The target is a HigA family addiction module antidote from Pseudomonadota: MSNSLIIKTITEDTTMMHSYPHPGEILKETVFTPLHLSVTDAAERLSMSRVALSRVLNGKAGISPDLALRLEKAGVSTARFWINLQANYDLWLARQHEQPSVRPLQATAA

The starting binder is a 120-residue nanobody: QLQLVESGGGLVQAGGSMRLSCAASGTIGDYAMGWHRQAPGKQRELVAQILGRFPYYDDSVKGRFTISRDNTKNTVYLQMNSLKVEDTAVYYCAALNLHTAEDPIKFDYWGQGTQVTVSS

This is the structural model for those sequences.
Amino acid sequence: MSNSLIIKTITEDTTMMHSYPHPGEILKETVFTPLHLSVTDAAERLSMSRVALSRVLNGKAGISPDLALRLEKAGVSTARFWINLQANYDLWLARQHEQPSVRPLQATAA
Amino acid sequence: QLQLVESGGGLVQAGGSMRLSCAASGTIGDYAMGWHRQAPGKQRELVAQILGRFPYYDDSVKGRFTISRDNTKNTVYLQMNSLKVEDTAVYYCAALNLHTAEDPIKFDYWGQGTQVTVSS
């Protein structure tokens, strides 16, 4: 099994309008801003520190599965929505750089 | 039940510009909005998406297409510049309710589509 694939490096040169939005910024824009939520009060209701919540809302930390479950429990969309939003961002970010050569883990048909 | 109606499609020469509009039957503030396209013999593909104010574009249209929304008019736009023959497709407006969705890229509501034809 010999499968050398030269993956062309795709550099996203600073076309700012084309980056995938950070999930925390989406949470801020779609939930916090319209509801006029204070970060301090929301952090208390979500049983987390204000600093931890602020990092998420400012795009400095991701939305954890625990936070996603608490958002759902608090009536803010579904946990799967937040988990999938974070996963889509993480996958998009990973695609911005070249992956090394990878060999199949199972036999290649024909 | 949100209904979506596209308009603005038609025939345009390569290198030209066109603006698509999508009128929604209700408030869209709680929705992610998107444009998909389907060329003959191909699968429908995401072209652009806007979550709140944050747009996202397929690589094939980056720098040429701009998605925008006007929540006060319940309308979404797709400005298409530097059009290529390869952009020929039926363009669909789509919406996803942010409060009930489980996947931010699986849209639940779809328009009937508008044909865009780019001639060389």
């Amino acid at each position: 099994m010999s499968n050398s694939l030269i993956i062309k490096t795709i550099t996203e040169d600073t076309t700012m309008m084309h980056s995938y939005p950070h999930p925390g910024e989406i949470l801020k824009e779609t939930v916090f801003t319209p509801l006029h939520l204070s970060v301090t009060d929301a952090a208390e209701r979500l049983s987390m520190s204000r600093v931890a919540l602020s990092r998420v809302l400012n795009g400095k930390a991701g939305i954890s599965p625990d936070l996603a479950l608490r958002l759902e429990k608090a009536g803010v969309s579904t946990a799967r929505f937040w988990i999938n939003l974070q996963a889509n961002y993480d996958l998009w970010l990973a695609r911005q750089h070249e992956q090394p050569s990878v060999r199949p883990l199972q036999a290649t048909a024909a | 039940q949100l209904q979506l109606v596209e308009s603005g499609g038609g025939l345009v020469q390569a290198g030209g510009s066109m603006r698509l509009s999508c009128a929604a039957s209700g408030t869209i503030g709680d929705y992610a909005m998107g444009w998909h396209r389907q060329a003959p013999g191909k699968q429908r593909e995401l072209v652009a998406q806007i979550l709140g104010r944050f747009p996202y574009y397929d690589d094939s249209v980056k720098g040429r297409f701009t998605i925008s929304r006007d929540n006060t008019k319940n309308t979404v736009y797709l400005q298409m510049n530097s059009l290529k023959v390869e952009d020929t497709a039926v363009y669909y407006c789509a919406a996803l309710n942010l409060h009930t969705a489980e996947d931010p890229i699986k849209f639940d509501y779809w328009g009937q589509g508008t044909q865009v034809t780019v001639s060389s």

The site includes helical target residues from Glu25 to Thr30 and Arg80 to Asn88, plus loop residues Tyr20, Pro21, Ser77 and Thr78. The nanobody meets it mainly through CDR2 and CDR3.

Numbering is sequential along each chain, without an antibody scheme. Each trial mutates the parent, meaning the best design so far. All structures and effects on binding are computational judgments of a modelled interface, not measurements.

## Trial 1: Leu98

Should you prioritize leucine 98 to threonine when choosing binders to make?

No, predicted binding falls. In CDR3, Leu98 rests against target Phe81 and hydrogen-bonds through its backbone to target Ser77. The variant has no reliable pose, so lost hydrophobic packing is only a possible cause.

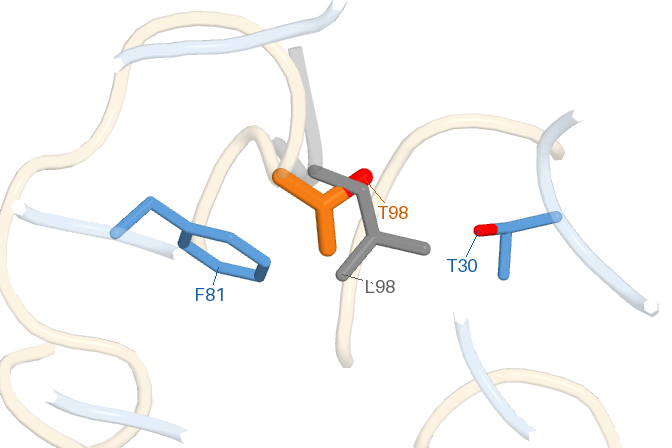
Leucine 98 (gray) to threonine (orange), with target Thr30 and Phe81 (blue). Dashes in these pictures mark polar contacts in a single prediction; the discussion ignores those that don't recur across predictions.

## Trial 2: Leu98

Would you expect leucine 98 to tyrosine to help the binder engage?

No, modelled engagement seems unaffected. Tyrosine keeps the bond to target Ser77 and trades target Phe81 for Thr30, while binder Lys62 gains a hydrogen bond to the backbone of target His18. These changes may cancel out. The parent stays.

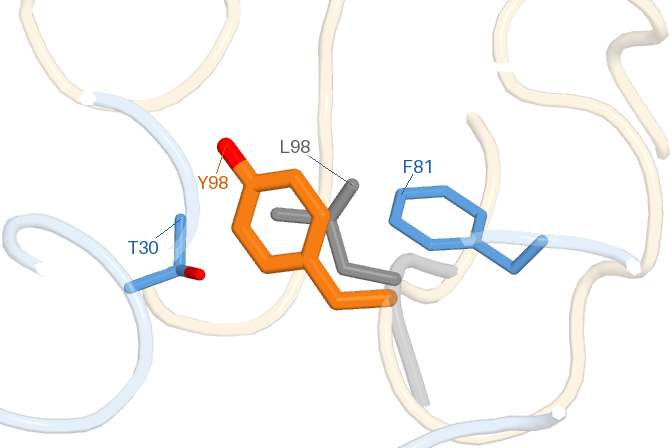
Leucine 98 to tyrosine, with target Thr30 and Phe81.

## Trial 3: Ala101

What does alanine 101 to tyrosine do to affinity?

It sharply lowers predicted affinity. The backbone of CDR3's Ala101 hydrogen-bonds to target Thr78, an approach that may leave no room for a ring. The variant cannot be placed with confidence.

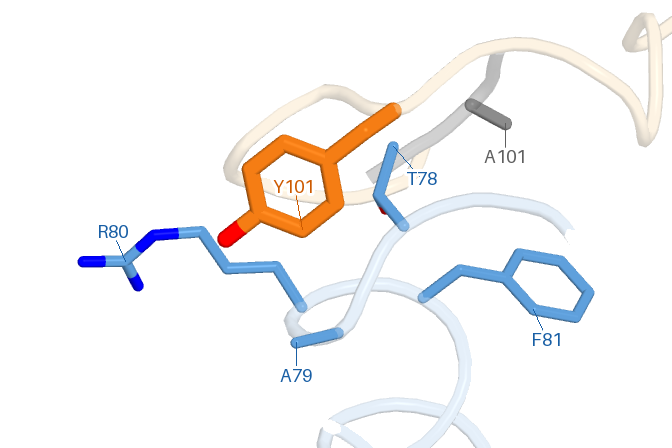
Alanine 101 to tyrosine, overlaid on the parent's pose, with target Thr78, Arg80 and Phe81.

## Trial 4: His99

Does histidine 99 to valine deserve priority?

No, computed binding drops. His99 in CDR3 only grazes target Ser77 and Thr78, yet valine leaves the pose uncertain. Such light contacts do not explain the loss.

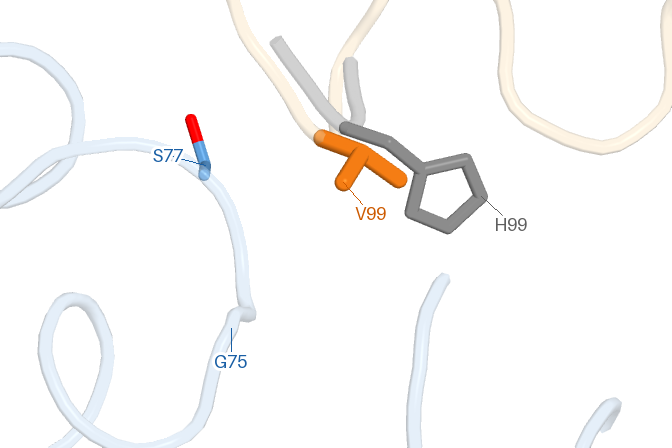
Histidine 99 to valine, with target Gly75 and Ser77.

## Trial 5: Gly52

Is glycine 52 to leucine likely to help engagement?

No, it is predicted to hinder it. Gly52 in CDR2 just brushes target Glu29, and no dependable pose emerges with leucine. The loop may need glycine's small size or backbone freedom.

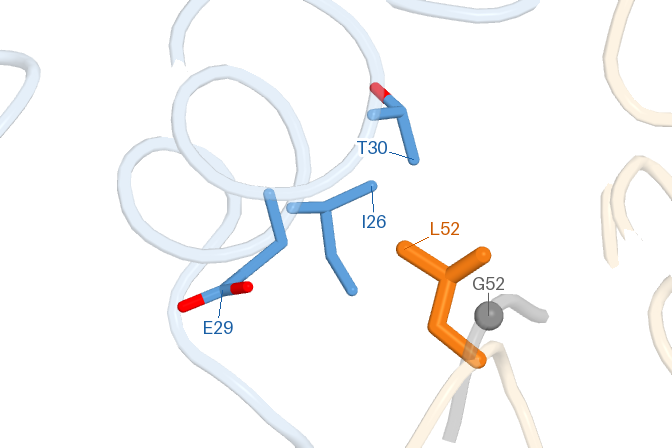
Glycine 52 to leucine, with target Ile26, Glu29 and Thr30.

## Trial 6: Phe54

How does phenylalanine 54 to isoleucine affect affinity?

It raises predicted affinity, and the variant becomes the parent. Both CDR2 side chains lie against target Pro21, Glu25, Ile26 and Glu29, so the contacts alone do not explain the gain. The pose shifts, suggesting that a compact, branched hydrophobe settles better here than a flat ring.

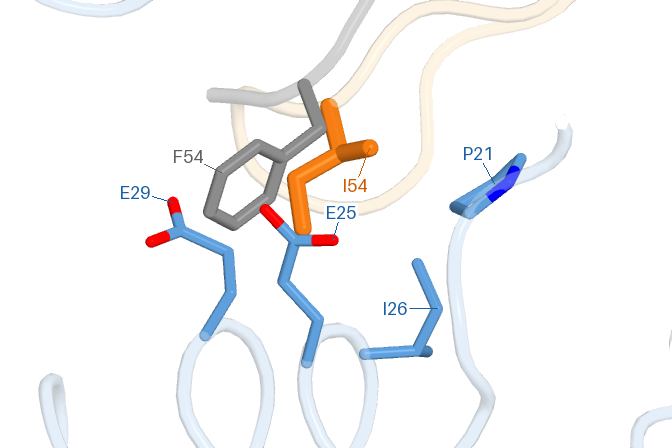
Phenylalanine 54 to isoleucine, with target Pro21, Glu25, Ile26 and Glu29.

## Trial 7: Leu51

Should leucine 51 to phenylalanine be a priority?

Yes, predicted binding rises, and the mutation is carried forward. Leu51 in CDR2 touches target Ile26. Phenylalanine keeps that contact and also reaches target Phe81, probably burying more hydrophobic surface by spanning the two.

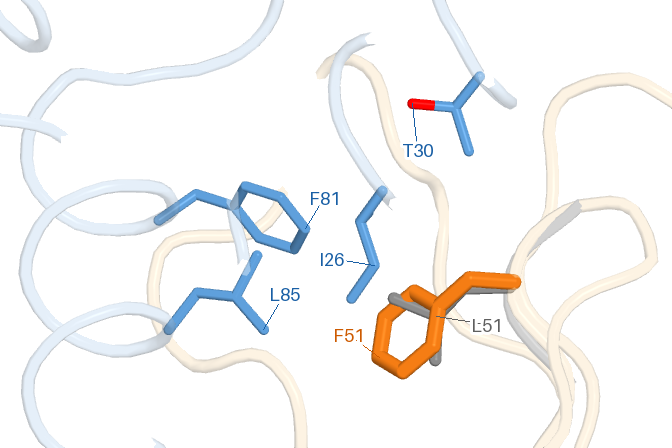
Leucine 51 to phenylalanine, with target Ile26, Thr30, Phe81 and Leu85.

## Trial 8: Leu96

Would you expect leucine 96 to arginine to aid engagement?

No, modelled engagement suffers badly. Leu96 in CDR3 makes only glancing contact with target Phe81, and the variant has no trustworthy pose. A long, charged side chain may be hard to accommodate near that nonpolar ring.

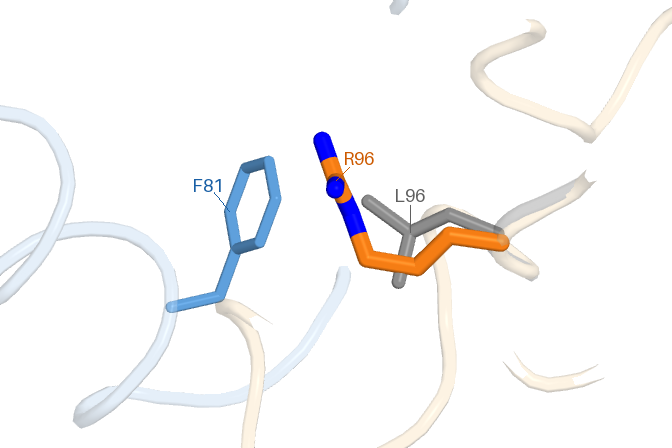
Leucine 96 to arginine, overlaid on the parent's pose, with target Phe81.

## Trial 9: Tyr56

What does tyrosine 56 to asparagine do to affinity?

It raises computed affinity, so Asn56 joins Phe51 and Ile54 in the parent. Tyr56 in CDR2 lies along target Ser19, Tyr20 and Pro21, whereas asparagine keeps only Tyr20 and Pro21. The pose moves, so the smaller polar residue may let the binder seat better overall.

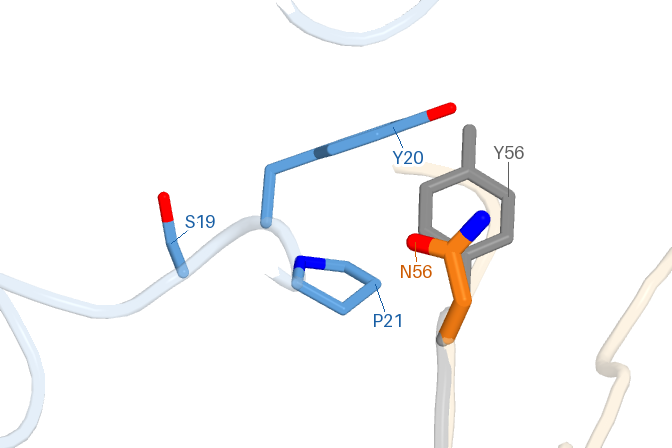
Tyrosine 56 to asparagine, with target Ser19, Tyr20 and Pro21.

## Trial 10: Arg53

Would you prioritize arginine 53 to glycine?

No, predicted binding falls steeply. Arg53 in CDR2 holds target Glu29 through a salt bridge, packing and a backbone hydrogen bond. Glycine makes no lasting contact and the binder shifts, suggesting that arginine anchors this loop.

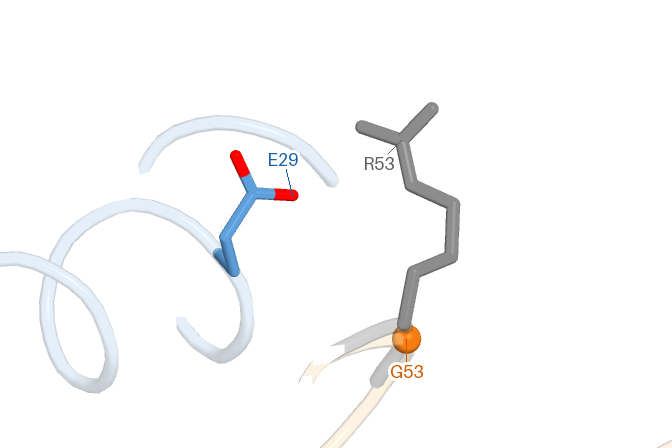
Arginine 53 to glycine, with target Glu29.

## Trial 11: Phe51

Would phenylalanine 51 to leucine help the current parent engage?

No, it is expected to hinder engagement. Leucine retains target Ile26 but loses target Phe81. The ring's extra reach evidently still matters with Asn56 in the binder.

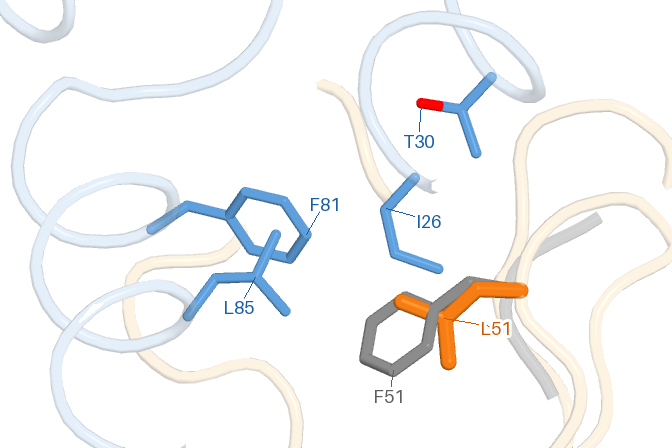
Phenylalanine 51 to leucine, with target Ile26, Thr30, Phe81 and Leu85.

## Trial 12: Leu98

How does leucine 98 to histidine affect affinity?

It lowers predicted affinity. In this parent, Leu98 touches target Thr30 and Phe81 and bonds through its backbone to Ser77. Histidine preserves all of this, but binder Ala101 loses contact with target Phe81, so the cost may be indirect.

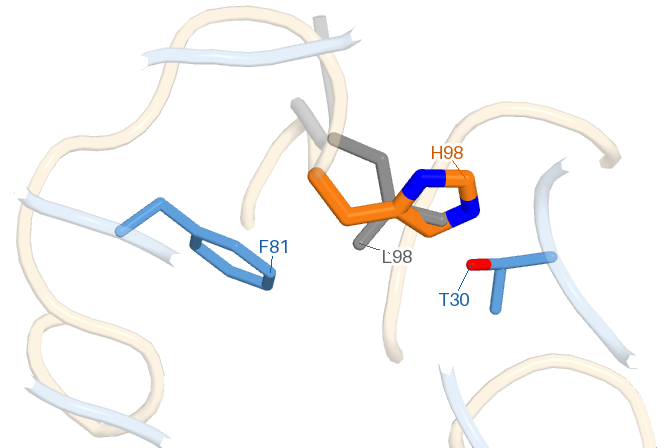
Leucine 98 to histidine, with target Thr30 and Phe81.

## Trial 13: Leu98

Is leucine 98 to tyrosine worth prioritizing in the current parent?

No, computed binding falls. Tyrosine again keeps target Thr30 and Ser77 as partners without Phe81, but now binder Phe51 loses target Phe81 too. The starting design lacks that contact, which may explain why the same mutation is neutral in trial 2.

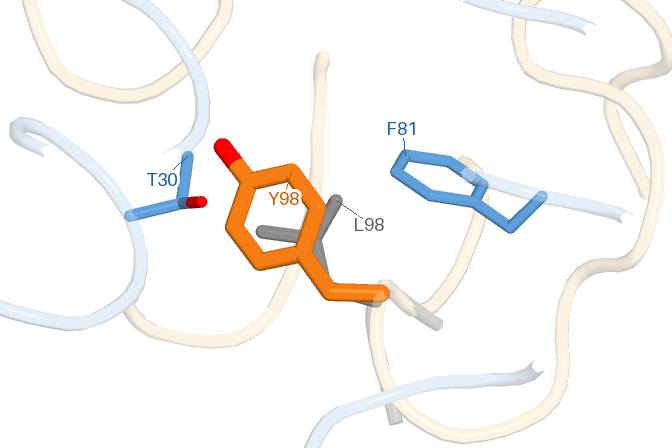
Leucine 98 to tyrosine, with target Thr30 and Phe81.

## Trial 14: Pro104

Do you expect proline 104 to glutamate to help engagement?

No, predicted engagement is far poorer. Pro104 in CDR3 sits against target Phe81, Asn84 and Leu85. Glutamate gives up Asn84 and gains a hydrogen bond to target Asn88. That bond probably cannot repay the cost of losing proline's rigidity and placing a charge on a hydrophobic surface.

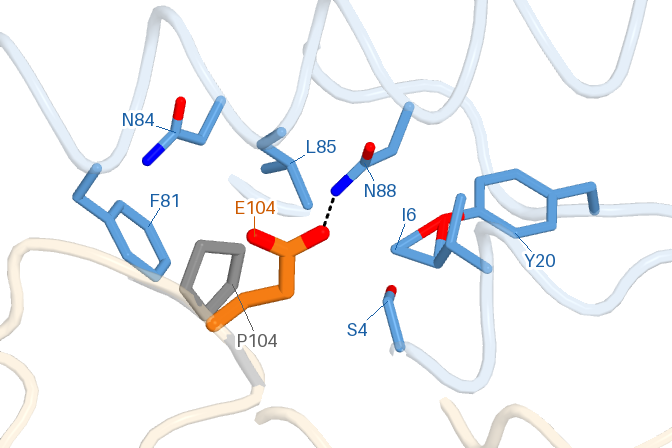
Proline 104 to glutamate, with the parent overlaid on the new pose, beside target Phe81, Asn84, Leu85 and Asn88.

## Trial 15: Arg53

What does arginine 53 to aspartate do to affinity?

It lowers modelled affinity. The backbone hydrogen bond to target Glu29 survives, but the packing and salt bridge disappear and the pose changes. Negative charges now sit close together and presumably repel.

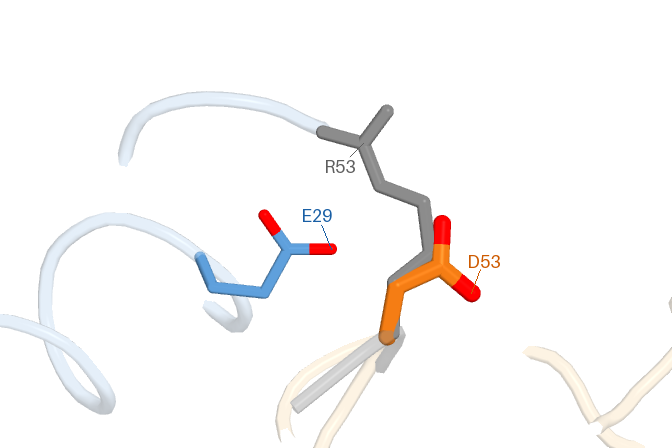
Arginine 53 to aspartate, with target Glu29.

## Trial 16: Ala101

Should you prioritize alanine 101 to leucine?

No, predicted binding drops sharply. Ala101 now nestles against target Phe81 while bonding to target Thr78, and the variant finds no reliable pose. As with tyrosine here, crowding is a plausible cause.

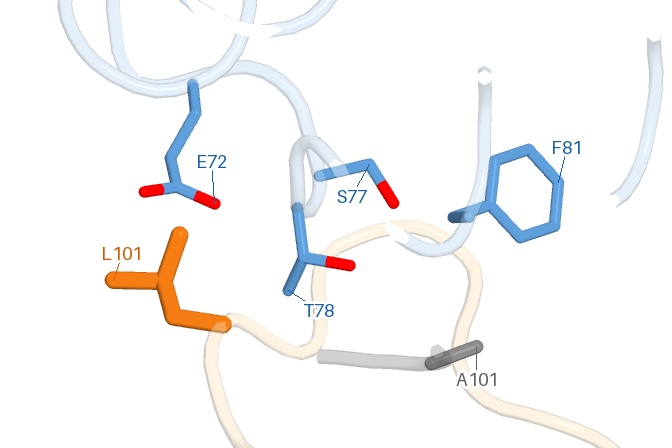
Alanine 101 to leucine, overlaid on the parent's pose, with target Ser77, Thr78 and Phe81.

## Trial 17: Leu96

Would you expect leucine 96 to valine to help engagement?

No, it is predicted to hinder it. Leucine's faint touch on target Phe81 gives way to no consistent contact. So small a difference hardly explains the result, and leucine may also support the shape of CDR3.

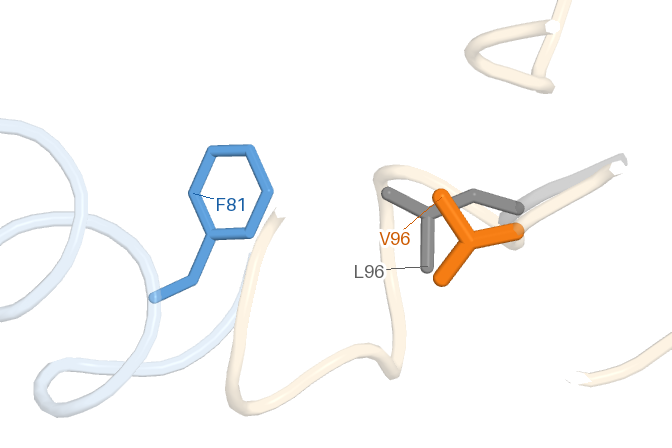
Leucine 96 to valine, with target Phe81.

## What the target wants

The best design combines leucine 51 to phenylalanine, phenylalanine 54 to isoleucine and tyrosine 56 to asparagine. It ranks far above the start in predicted binding, and its interface is confidently modelled.

Its sequence is: QLQLVESGGGLVQAGGSMRLSCAASGTIGDYAMGWHRQAPGKQRELVAQIFGRIPNYDDSVKGRFTISRDNTKNTVYLQMNSLKVEDTAVYYCAALNLHTAEDPIKFDYWGQGTQVTVSS

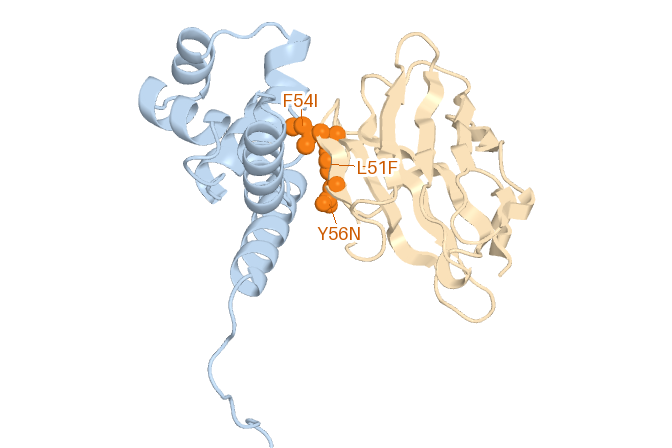
The final complex, with the target pale blue, the binder pale orange and side chains that differ from the start as orange spheres.

In CDR2, the predictions favor an aromatic ring at 51 spanning target Ile26 and Phe81, and a positive arginine at 53 paired with target Glu29. They prefer a branched hydrophobe at 54 against target Pro21 and the Glu25 to Glu29 stretch, and a compact asparagine at 56 beside target Tyr20.

In CDR3, they favor nonpolar side chains around target Phe81: leucine at 98, small alanine at 101 and proline at 104. Backbone hydrogen bonds tie binder Leu98 to target Ser77, Ala101 to target Thr78, and Glu102 to target Phe81 and Asn84.

The predictions argue against bulk at binder positions 52 and 101, charge at 96 and 104, and removing or reversing the charge at 53. They also favor keeping binder Leu96 and His99, however little these touch the target.